User: The target is a MaoC-like domain-containing protein from Streptomycetaceae, possibly just one domain of it. Where does my 88-residue minibinder sit?

Target: MGAVKYWEDLAQAPVRRFGPVVFDEALLDRLLDLMGEKHPVHDSDSFAHGTDRRRRIVPGGFIHSITSGWVVQHGSPAAIVGMRRMSWDFVRPLYPDTPFWFTTATDRSAPIDDRLGLIDTTRRVFDEHDRTYAIGRMSVVLLRHAAVPAAEAATPTAIPTGRAQ

Starting binder: MSLAEELMDRLVKMVKAGKDPFEVAYALLDEISPHPIEKREEILKEMVEEAKKRGASEEEKWAVKKVMYANLPADIYEKLLKYLNESS

Predicted starting complex, target first:
């Protein structure tokens, strides 16, 4: 886990690559159960009318959440104040147990005021052949460096509830 | 006409029709992504050269950036992005 990134850091950030990530069948089952979508004897197997097409795809919302957590764990968290907008386009189905990679890229950046800035960022999900499965677009508001006191809180720890301020 | 020229023609048409740059990128995915990465780089470099030669608009260049982003590894994308942004 790296140092917190502020608006100025992400405005100039190069494309960053993450992965491989594997979203297995067990994780899918646990998330579906958590969200209340399941019955223990619910039968996805009654689907099997003679084809392999019964394999479940990874839901797009889970792709967003898993990749977001991956960036925190294997990259650097951002000083996010809030997300303004998010959209995803899914162009190929992603199946469980298939390794995938993703990139993050800054499309646009703009200051909002002396404390805040806006970043339009994209996240591309792709396979081992670098073929795109999904692209997410997010507009997020981040703290600027100027919003952080010089002594950054004499707090030596990253206090939850957002970043630095 | 080269593949790059054809793709650039299609891109320009879609941009002029008001398509979102990501929609343009998705429309061209099947023409580019089946190729090995080296070939994708060649196609996209030629598209960048076409964009420069034609004096592509800022919207058209933005769409080219999304086509590049959707089809290239990060290091190659950044290299071509710099090339696209250079003055002729």
């Amino acid at each position: 886990m790296g140092a917190v990134k502020y608006w100025e850091d992400l405005a100039q950030a190069p494309v960053r690559r993450f992965g491989p990530v594997v979203f297995d069948e067990a994780l899918l089952d646990r998330l579906l159960d958590l969200m209340g979508e399941k019955h223990p004897v619910h039968d996805s197997d009654s689907f099997a009318h003679g084809t392999d097409r019964r394999r479940r795809i990874v839901p797009g919302g889970f792709i967003h959440s898993i990749t977001s957590g991956w960036v925190v764990q294997h990259g650097s968290p951002a000083a996010i104040v809030g997300m303004r907008r998010m959209s995803w386009d899914f162009v190929r189905p992603l199946y469980p147990d298939t390794p995938f990679w993703f990139t993050t890229a800054t499309d646009r950046s703009a200051p909002i005021d002396d404390r805040l800035g806006l970043i339009d960022t994209t996240r591309r999900v792709f396979d081992e052949h670098d073929r795109t499965y999904a692209i997410g677009r997010m507009s997020v508001v981040l703290l600027r460096h100027a919003a952080v006191p010089a002594a950054e809180a004499a707090t030596p720890t990253a206090i939850p509830t957002g970043r630095a301020q | 006409m080269s593949l790059a020229e054809e793709l650039m023609d299609r891109l320009v048409k879609m941009v002029k029709a008001g398509k979102d740059p990501f929609e343009v990128a998705y429309a061209l995915l099947d023409e580019i992504s089946p190729h090995p990465i080296e070939k994708r780089e060649e196609i996209l470099k030629e598209m960048v050269e076409e964009a420069k030669k034609r004096g592509a608009s800022e919207e058209e260049k933005w769409a080219v950036k999304k086509v590049m982003y959707a089809n290239l590894p990060a290091d190659i994308y950044e290299k071509l992005l710099k090339y696209l942004n250079e003055s002729s």

Model: Its helices lie against the target's strands, around Thr103, Thr122, Arg124 and Ile135, and reach loops carrying Val15, Val91 and Asp130. All structures and outcomes here are computed, with effects on binding read from scored models of the complex rather than measured.

User: What happens with the binder substitution Trp62 to Arg?

Model: Predicted affinity is far lower. Trp62, in helix 4, rests against target Asp107 and Arg108. Arginine may pack less well and repel Arg108, though the variant has no reliable pose to confirm this.

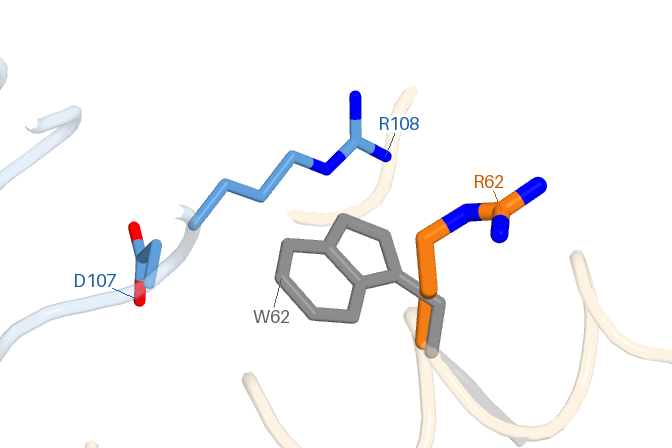
Trp62 to Arg overlaid on the earlier pose near target Asp107 and Arg108, with the old side chain gray, the new one orange and target residues blue. The close-ups each come from a single predicted structure, whose polar contacts are dashed; a bond that most other predictions lack is treated as absent in the text.

User: And Asp20 to Ser?

Model: It badly underperforms the starting design in silico. This loop aspartate forms a salt bridge with target Arg137, which a short, neutral serine cannot replace.

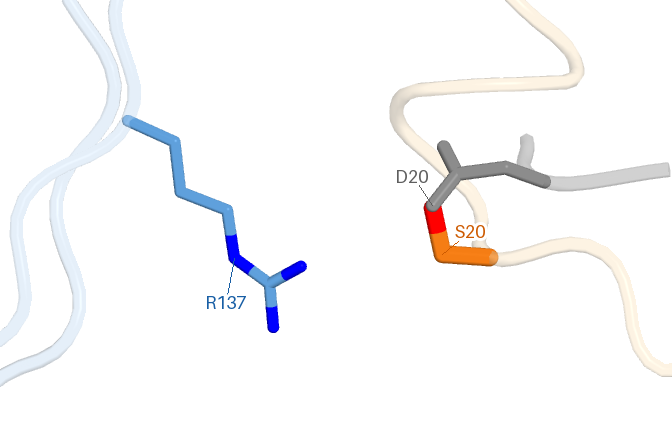
Asp20 to Ser beside target Arg137.

User: What about Tyr69 to Phe?

Model: The modelled interaction gets much weaker. From helix 4, Tyr69 lies against target Ala105, Thr122 and Arg124, hydrogen-bonding to Thr103, Thr122 and the Arg124 backbone. Phenylalanine lacks only the hydroxyl, suggesting that these bonds anchor the ring.

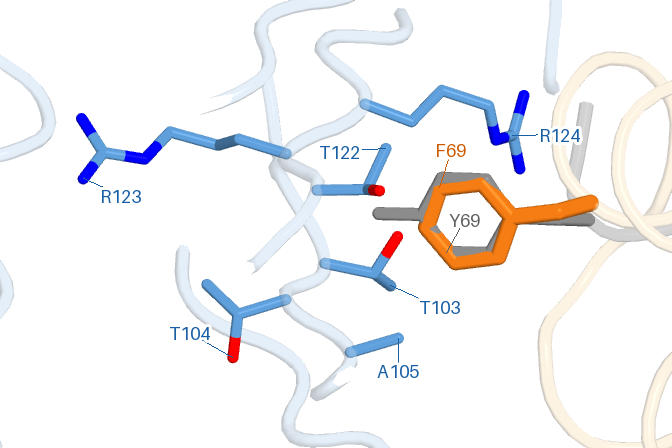
Tyr69 to Phe among target Thr103, Ala105, Thr122 and Arg124.

User: Glu78 to Leu?

Model: This is far inferior by the score. Glu78, in helix 5, touches target Val15 and hydrogen-bonds to its backbone. Leucine offers packing but no polar group, which may be the problem.

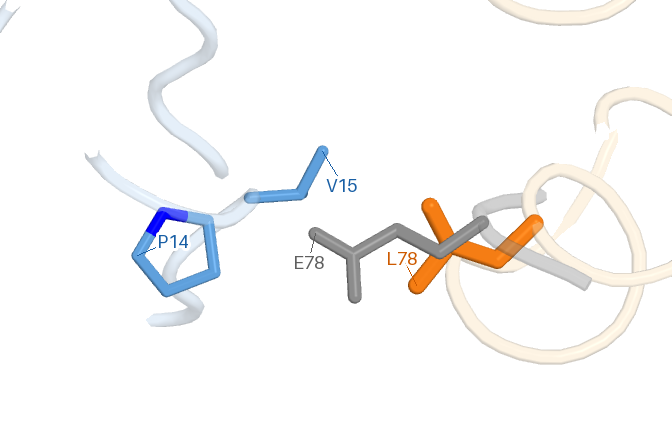
Glu78 to Leu near target Pro14 and Val15.

User: How does Arg40 to Tyr fare alongside Glu78 to Val?

Model: The pair underperforms heavily in silico. Arg40, in helix 3, hydrogen-bonds to the backbone of target His129 and Asp130. Tyrosine probably cannot copy that geometry, and valine cannot make Glu78's hydrogen bond. Either could be responsible.

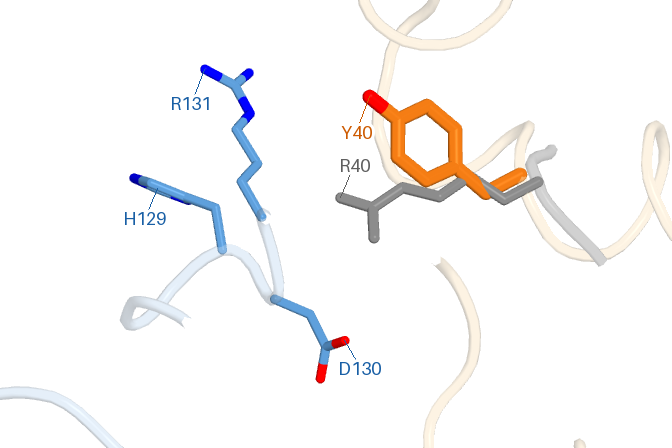
Arg40 to Tyr overlaid on the earlier pose near target His129, Asp130 and Arg131.

User: And Leu72 to His with Glu78 to Val?

Model: Predicted affinity is again much lower, so the starting design remains the running best. Loop residue Leu72 bonds to target Arg124 through its own backbone. Histidine might disturb that loop, but its effect cannot be separated from the valine's.

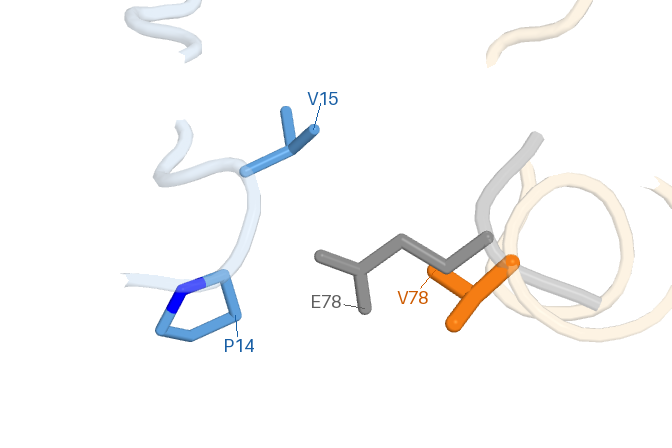
Glu78 to Val overlaid on the earlier pose by target Pro14 and Val15.

User: What does Ser33 to Gln do?

Model: The modelled interaction gets stronger, making this the running best. Serine, in helix 2, only grazes target Arg92 and Arg131, whereas glutamine hydrogen-bonds to the backbone of target Thr132, so its extra reach probably helps. Elsewhere, binder Arg40 gains a salt bridge with target Asp130 while nearing the like-charged Arg124. Binder Tyr69 loses its bond to target Thr122 and its own backbone's bond to Arg124.

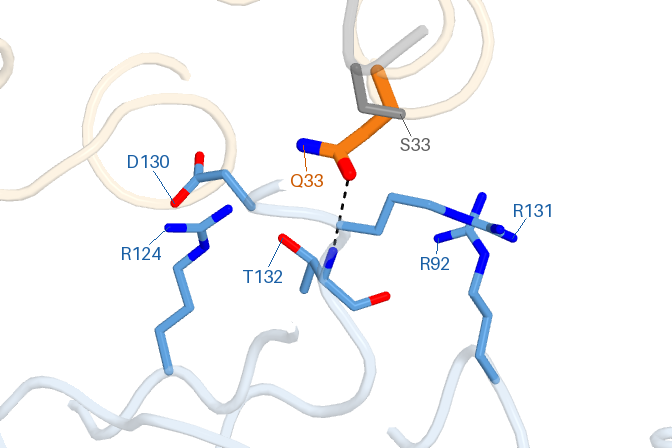
Ser33 to Gln with target Arg92, Asp130, Arg131 and Thr132.

User: With Gln33 carried forward, what about Trp62 to Ile plus Ala74 to Ser?

Model: That step is inferior by the score and is dropped. Isoleucine makes no consistent contact where tryptophan did. In helix 5, Ala74 sits against target Val15, while serine merely brushes Val15 and Thr103. Lost packing at either position could explain it.

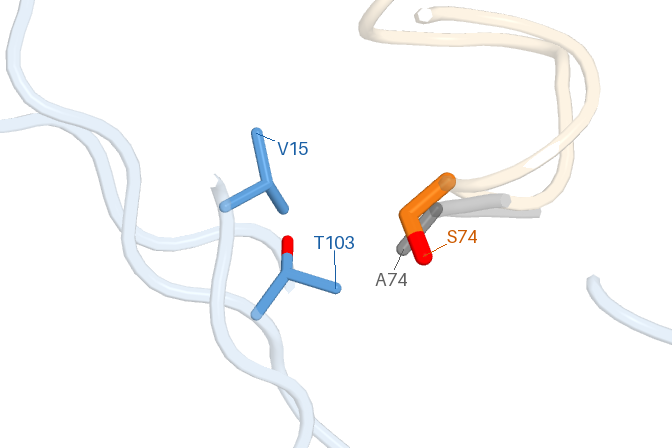
Ala74 to Ser near target Val15 and Thr103.

User: Tyr69 to Asn?

Model: Predicted affinity falls far below the running best's. Asparagine is polar but probably too short to reach target Thr103 or cover Ala105, Thr122 and Arg124. Together with the phenylalanine result, this suggests that both ring and hydroxyl matter.

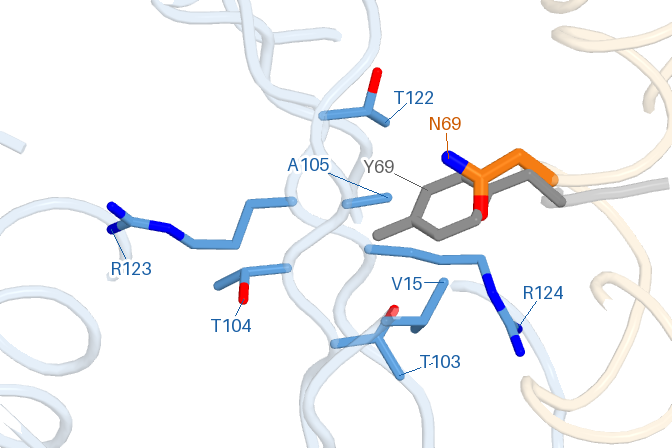
Tyr69 to Asn among target Thr103, Ala105, Thr122 and Arg124.

User: Suppose Phe22 to Asp, Leu72 to Gln and Ala74 to Val come together?

Model: They underperform by a wide margin in silico. Phe22, in helix 2, covers target Thr122, Ile135 and Arg137, and aspartate would put a small charged group on that partly hydrophobic patch. The changes near target Arg124 and Val15 may also contribute.

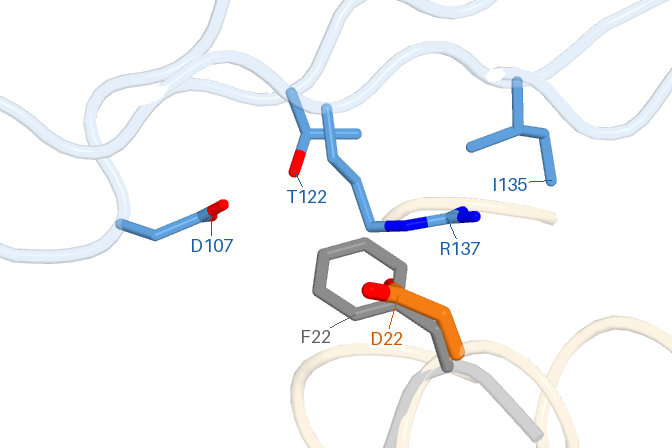
Phe22 to Asp facing target Thr122, Ile135 and Arg137.

User: Ile37 to Pro with Arg40 to His?

Model: The modelled interaction becomes far weaker. Both helix 3 residues meet target Asp130, Ile37 through packing and Arg40 through a salt bridge and hydrogen bonding. Proline may distort the helix, while histidine is shorter than arginine and mostly neutral.

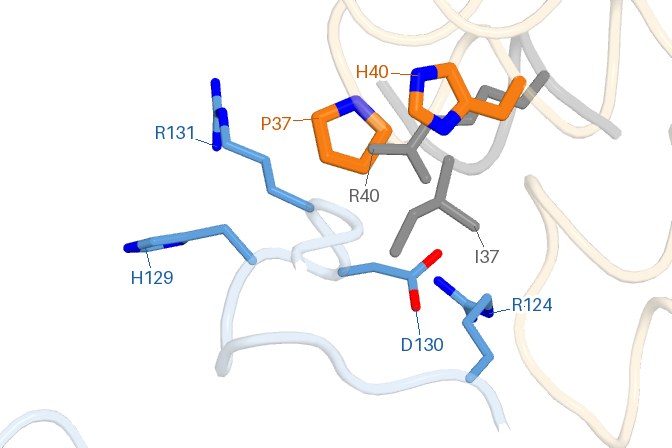
Ile37 to Pro and Arg40 to His near target Arg124, His129 and Asp130.

User: How about Leu29 to Phe, Leu72 to Gln and Ala74 to His?

Model: By the score, the combination is greatly inferior. Leu29, in helix 2, leans on target Val91, as Ala74 does on target Val15. Rings might crowd these spots, or glutamine might unsettle the binder's loop, but no dependable pose emerges to tell.

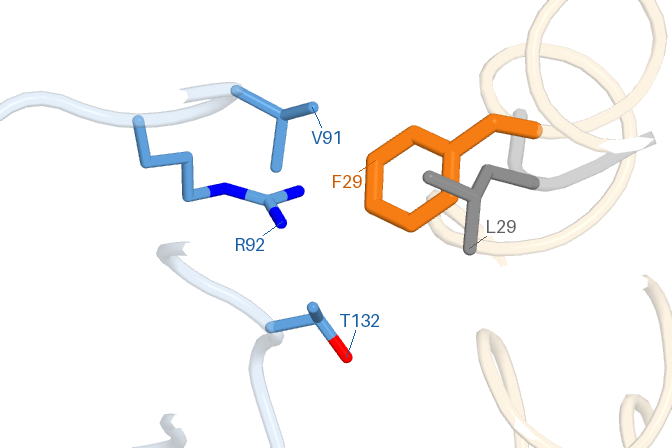
Leu29 to Phe beside target Val91, Arg92 and Thr132.

User: Pro73 to Glu?

Model: Predicted affinity drops sharply. This loop proline rests on target Asp130. Glutamate would bring like charges together and loosen the loop, both plausible costs.

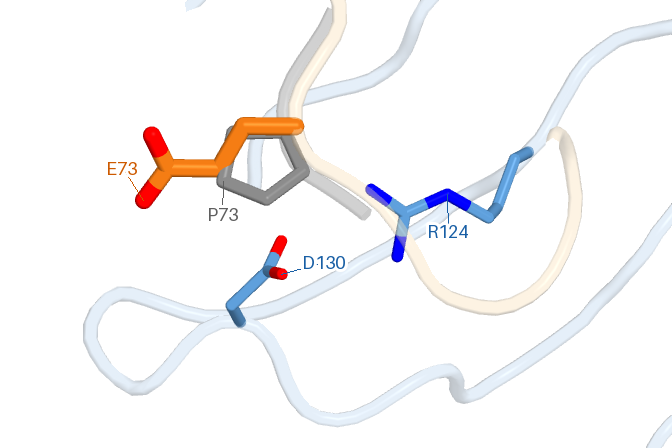
Pro73 to Glu near target Arg124 and Asp130.

User: What of Tyr26 to Phe, Arg40 to Tyr and Tyr77 to Gln?

Model: This step strongly underperforms in silico, leaving the Gln33 design as the running best. There, Tyr26 in helix 2 touches target Val91, and Tyr77 in helix 5 touches target Val15. The substitutions remove a hydroxyl, Arg40's charge and an aromatic ring at once, so the cause is unresolved.

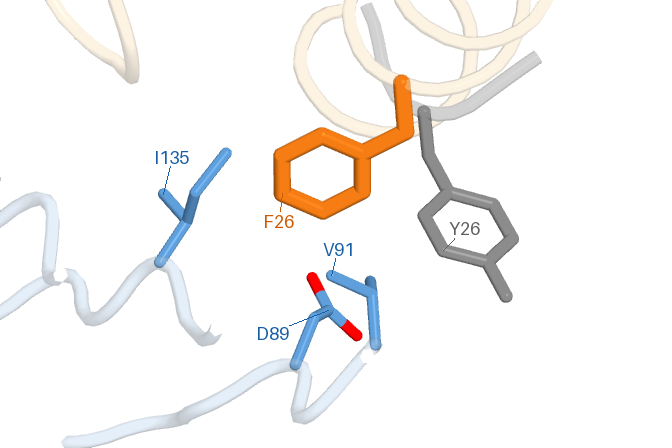
Tyr26 to Phe overlaid on the earlier pose near target Asp89, Val91 and Ile135.

User: And Phe22 to Trp with Ala74 to Glu?

Model: Predicted affinity is higher, and both join the running best. Tryptophan covers the same target residues, Thr122, Ile135 and Arg137, with a larger ring. Glutamate keeps the contact with target Val15, reaches Thr103 and forms a salt bridge with Arg17. Binder Tyr69 also recovers the bonds it lost earlier. Broader packing, the new charge pair or both could account for the gain.

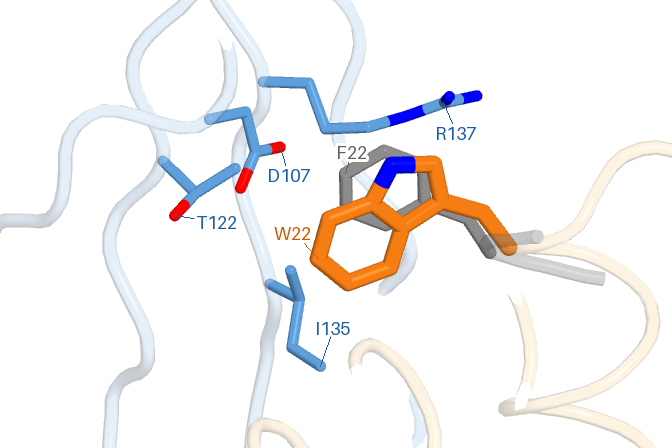
Phe22 to Trp with target Asp107, Thr122, Ile135 and Arg137.

User: From there, Tyr26 to Arg, Leu72 to Val and Glu78 to Tyr?

Model: The trio is superior by the score and is carried forward. Going into this step, Tyr26 hydrogen-bonds to target Asp89 and contacts Ile135. Arginine lies against Asp89 and Val91, where its charge may suit the aspartate, although no salt bridge appears. Val72 keeps the backbone bond to target Arg124, and Tyr78 preserves both packing and hydrogen bonding at target Val15.

Binder Gln33 now also nestles against target Thr132. Binder Tyr69 trades its bond to target Thr122 for contacts with Val15 and the Thr103 backbone, while binder Glu74 leaves Thr103. No single substitution can take the credit.

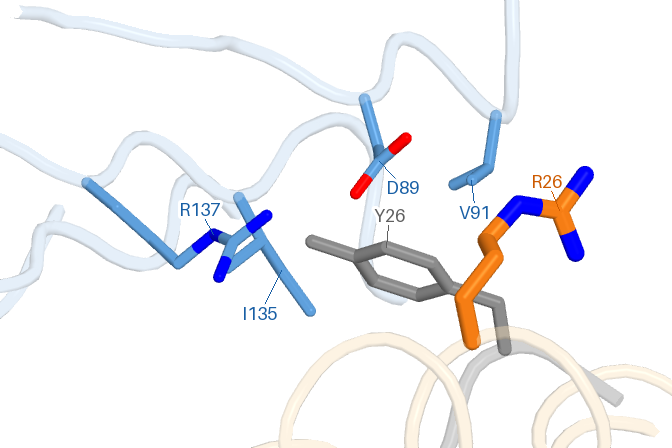
Tyr26 to Arg near target Asp89, Val91 and Ile135.

User: What about Asp20 to Tyr, Trp62 to Lys and Val72 to His?

Model: The modelled interaction gets much weaker, so the running best stands. The step removes the salt bridge to target Arg137 and the ring against target Asp107 and Arg108, echoing earlier costly single substitutions. Histidine's share is unknown.

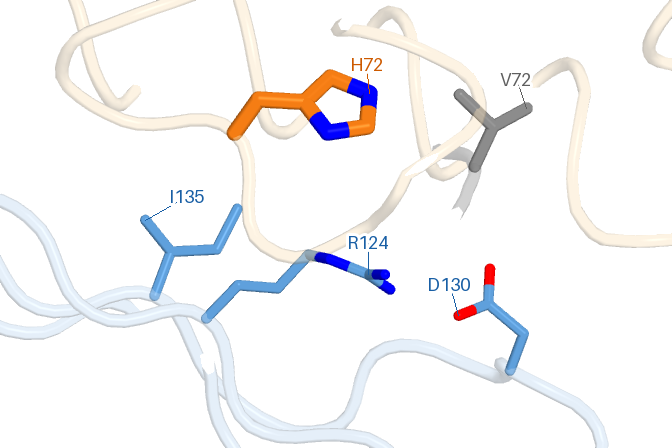
Val72 to His overlaid on the earlier pose near target Arg124, Asp130 and Ile135.

User: Which design is best overall?

Model: The one combining Phe22 to Trp, Tyr26 to Arg, Ser33 to Gln, Leu72 to Val, Ala74 to Glu and Glu78 to Tyr. It far outperforms the start in silico, with a confidently predicted interface.

Its sequence: MSLAEELMDRLVKMVKAGKDPWEVARALLDEIQPHPIEKREEILKEMVEEAKKRGASEEEKWAVKKVMYANVPEDIYYKLLKYLNESS

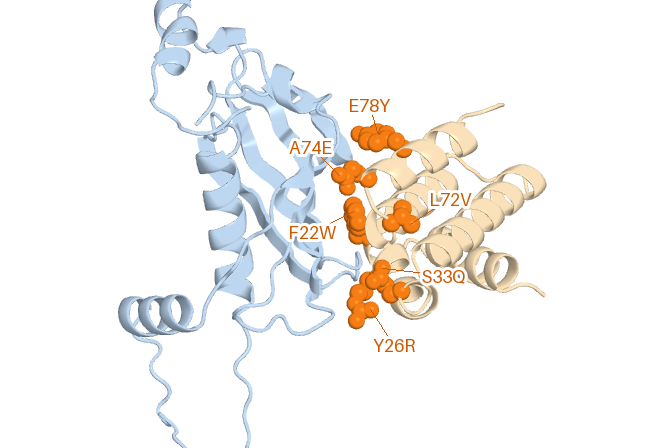
The whole final complex, with the target pale blue, the binder pale orange and side chains that differ from the start as orange spheres.

User: So what does this target want from a binder?

Model: The predictions favor aromatic side chains over the strands: tyrosine at binder position 69, tryptophan at 62 and, less certainly, a large ring at 22. Around them, they favor complementary charges, pairing binder Asp20, Arg40, Lys66 and Glu74 with target Arg137, Asp130, Asp107 and Arg17 respectively, though only Asp20 is tested alone. At the target's loops, they favor binder Gln33 reaching Thr132, binder Pro73 against Asp130, and a side chain at binder position 78 that both touches Val15 and hydrogen-bonds to its backbone. Binder Arg26, Leu29, Ile37 and Tyr77 supply further packing.

The predictions argue against removing Tyr69's ring or hydroxyl, giving up Trp62's ring or Asp20's charge, placing an acid at 73, or making 78 purely aliphatic. Leucine or valine also looks safer than a polar residue at 72, although that evidence comes only from combined substitutions.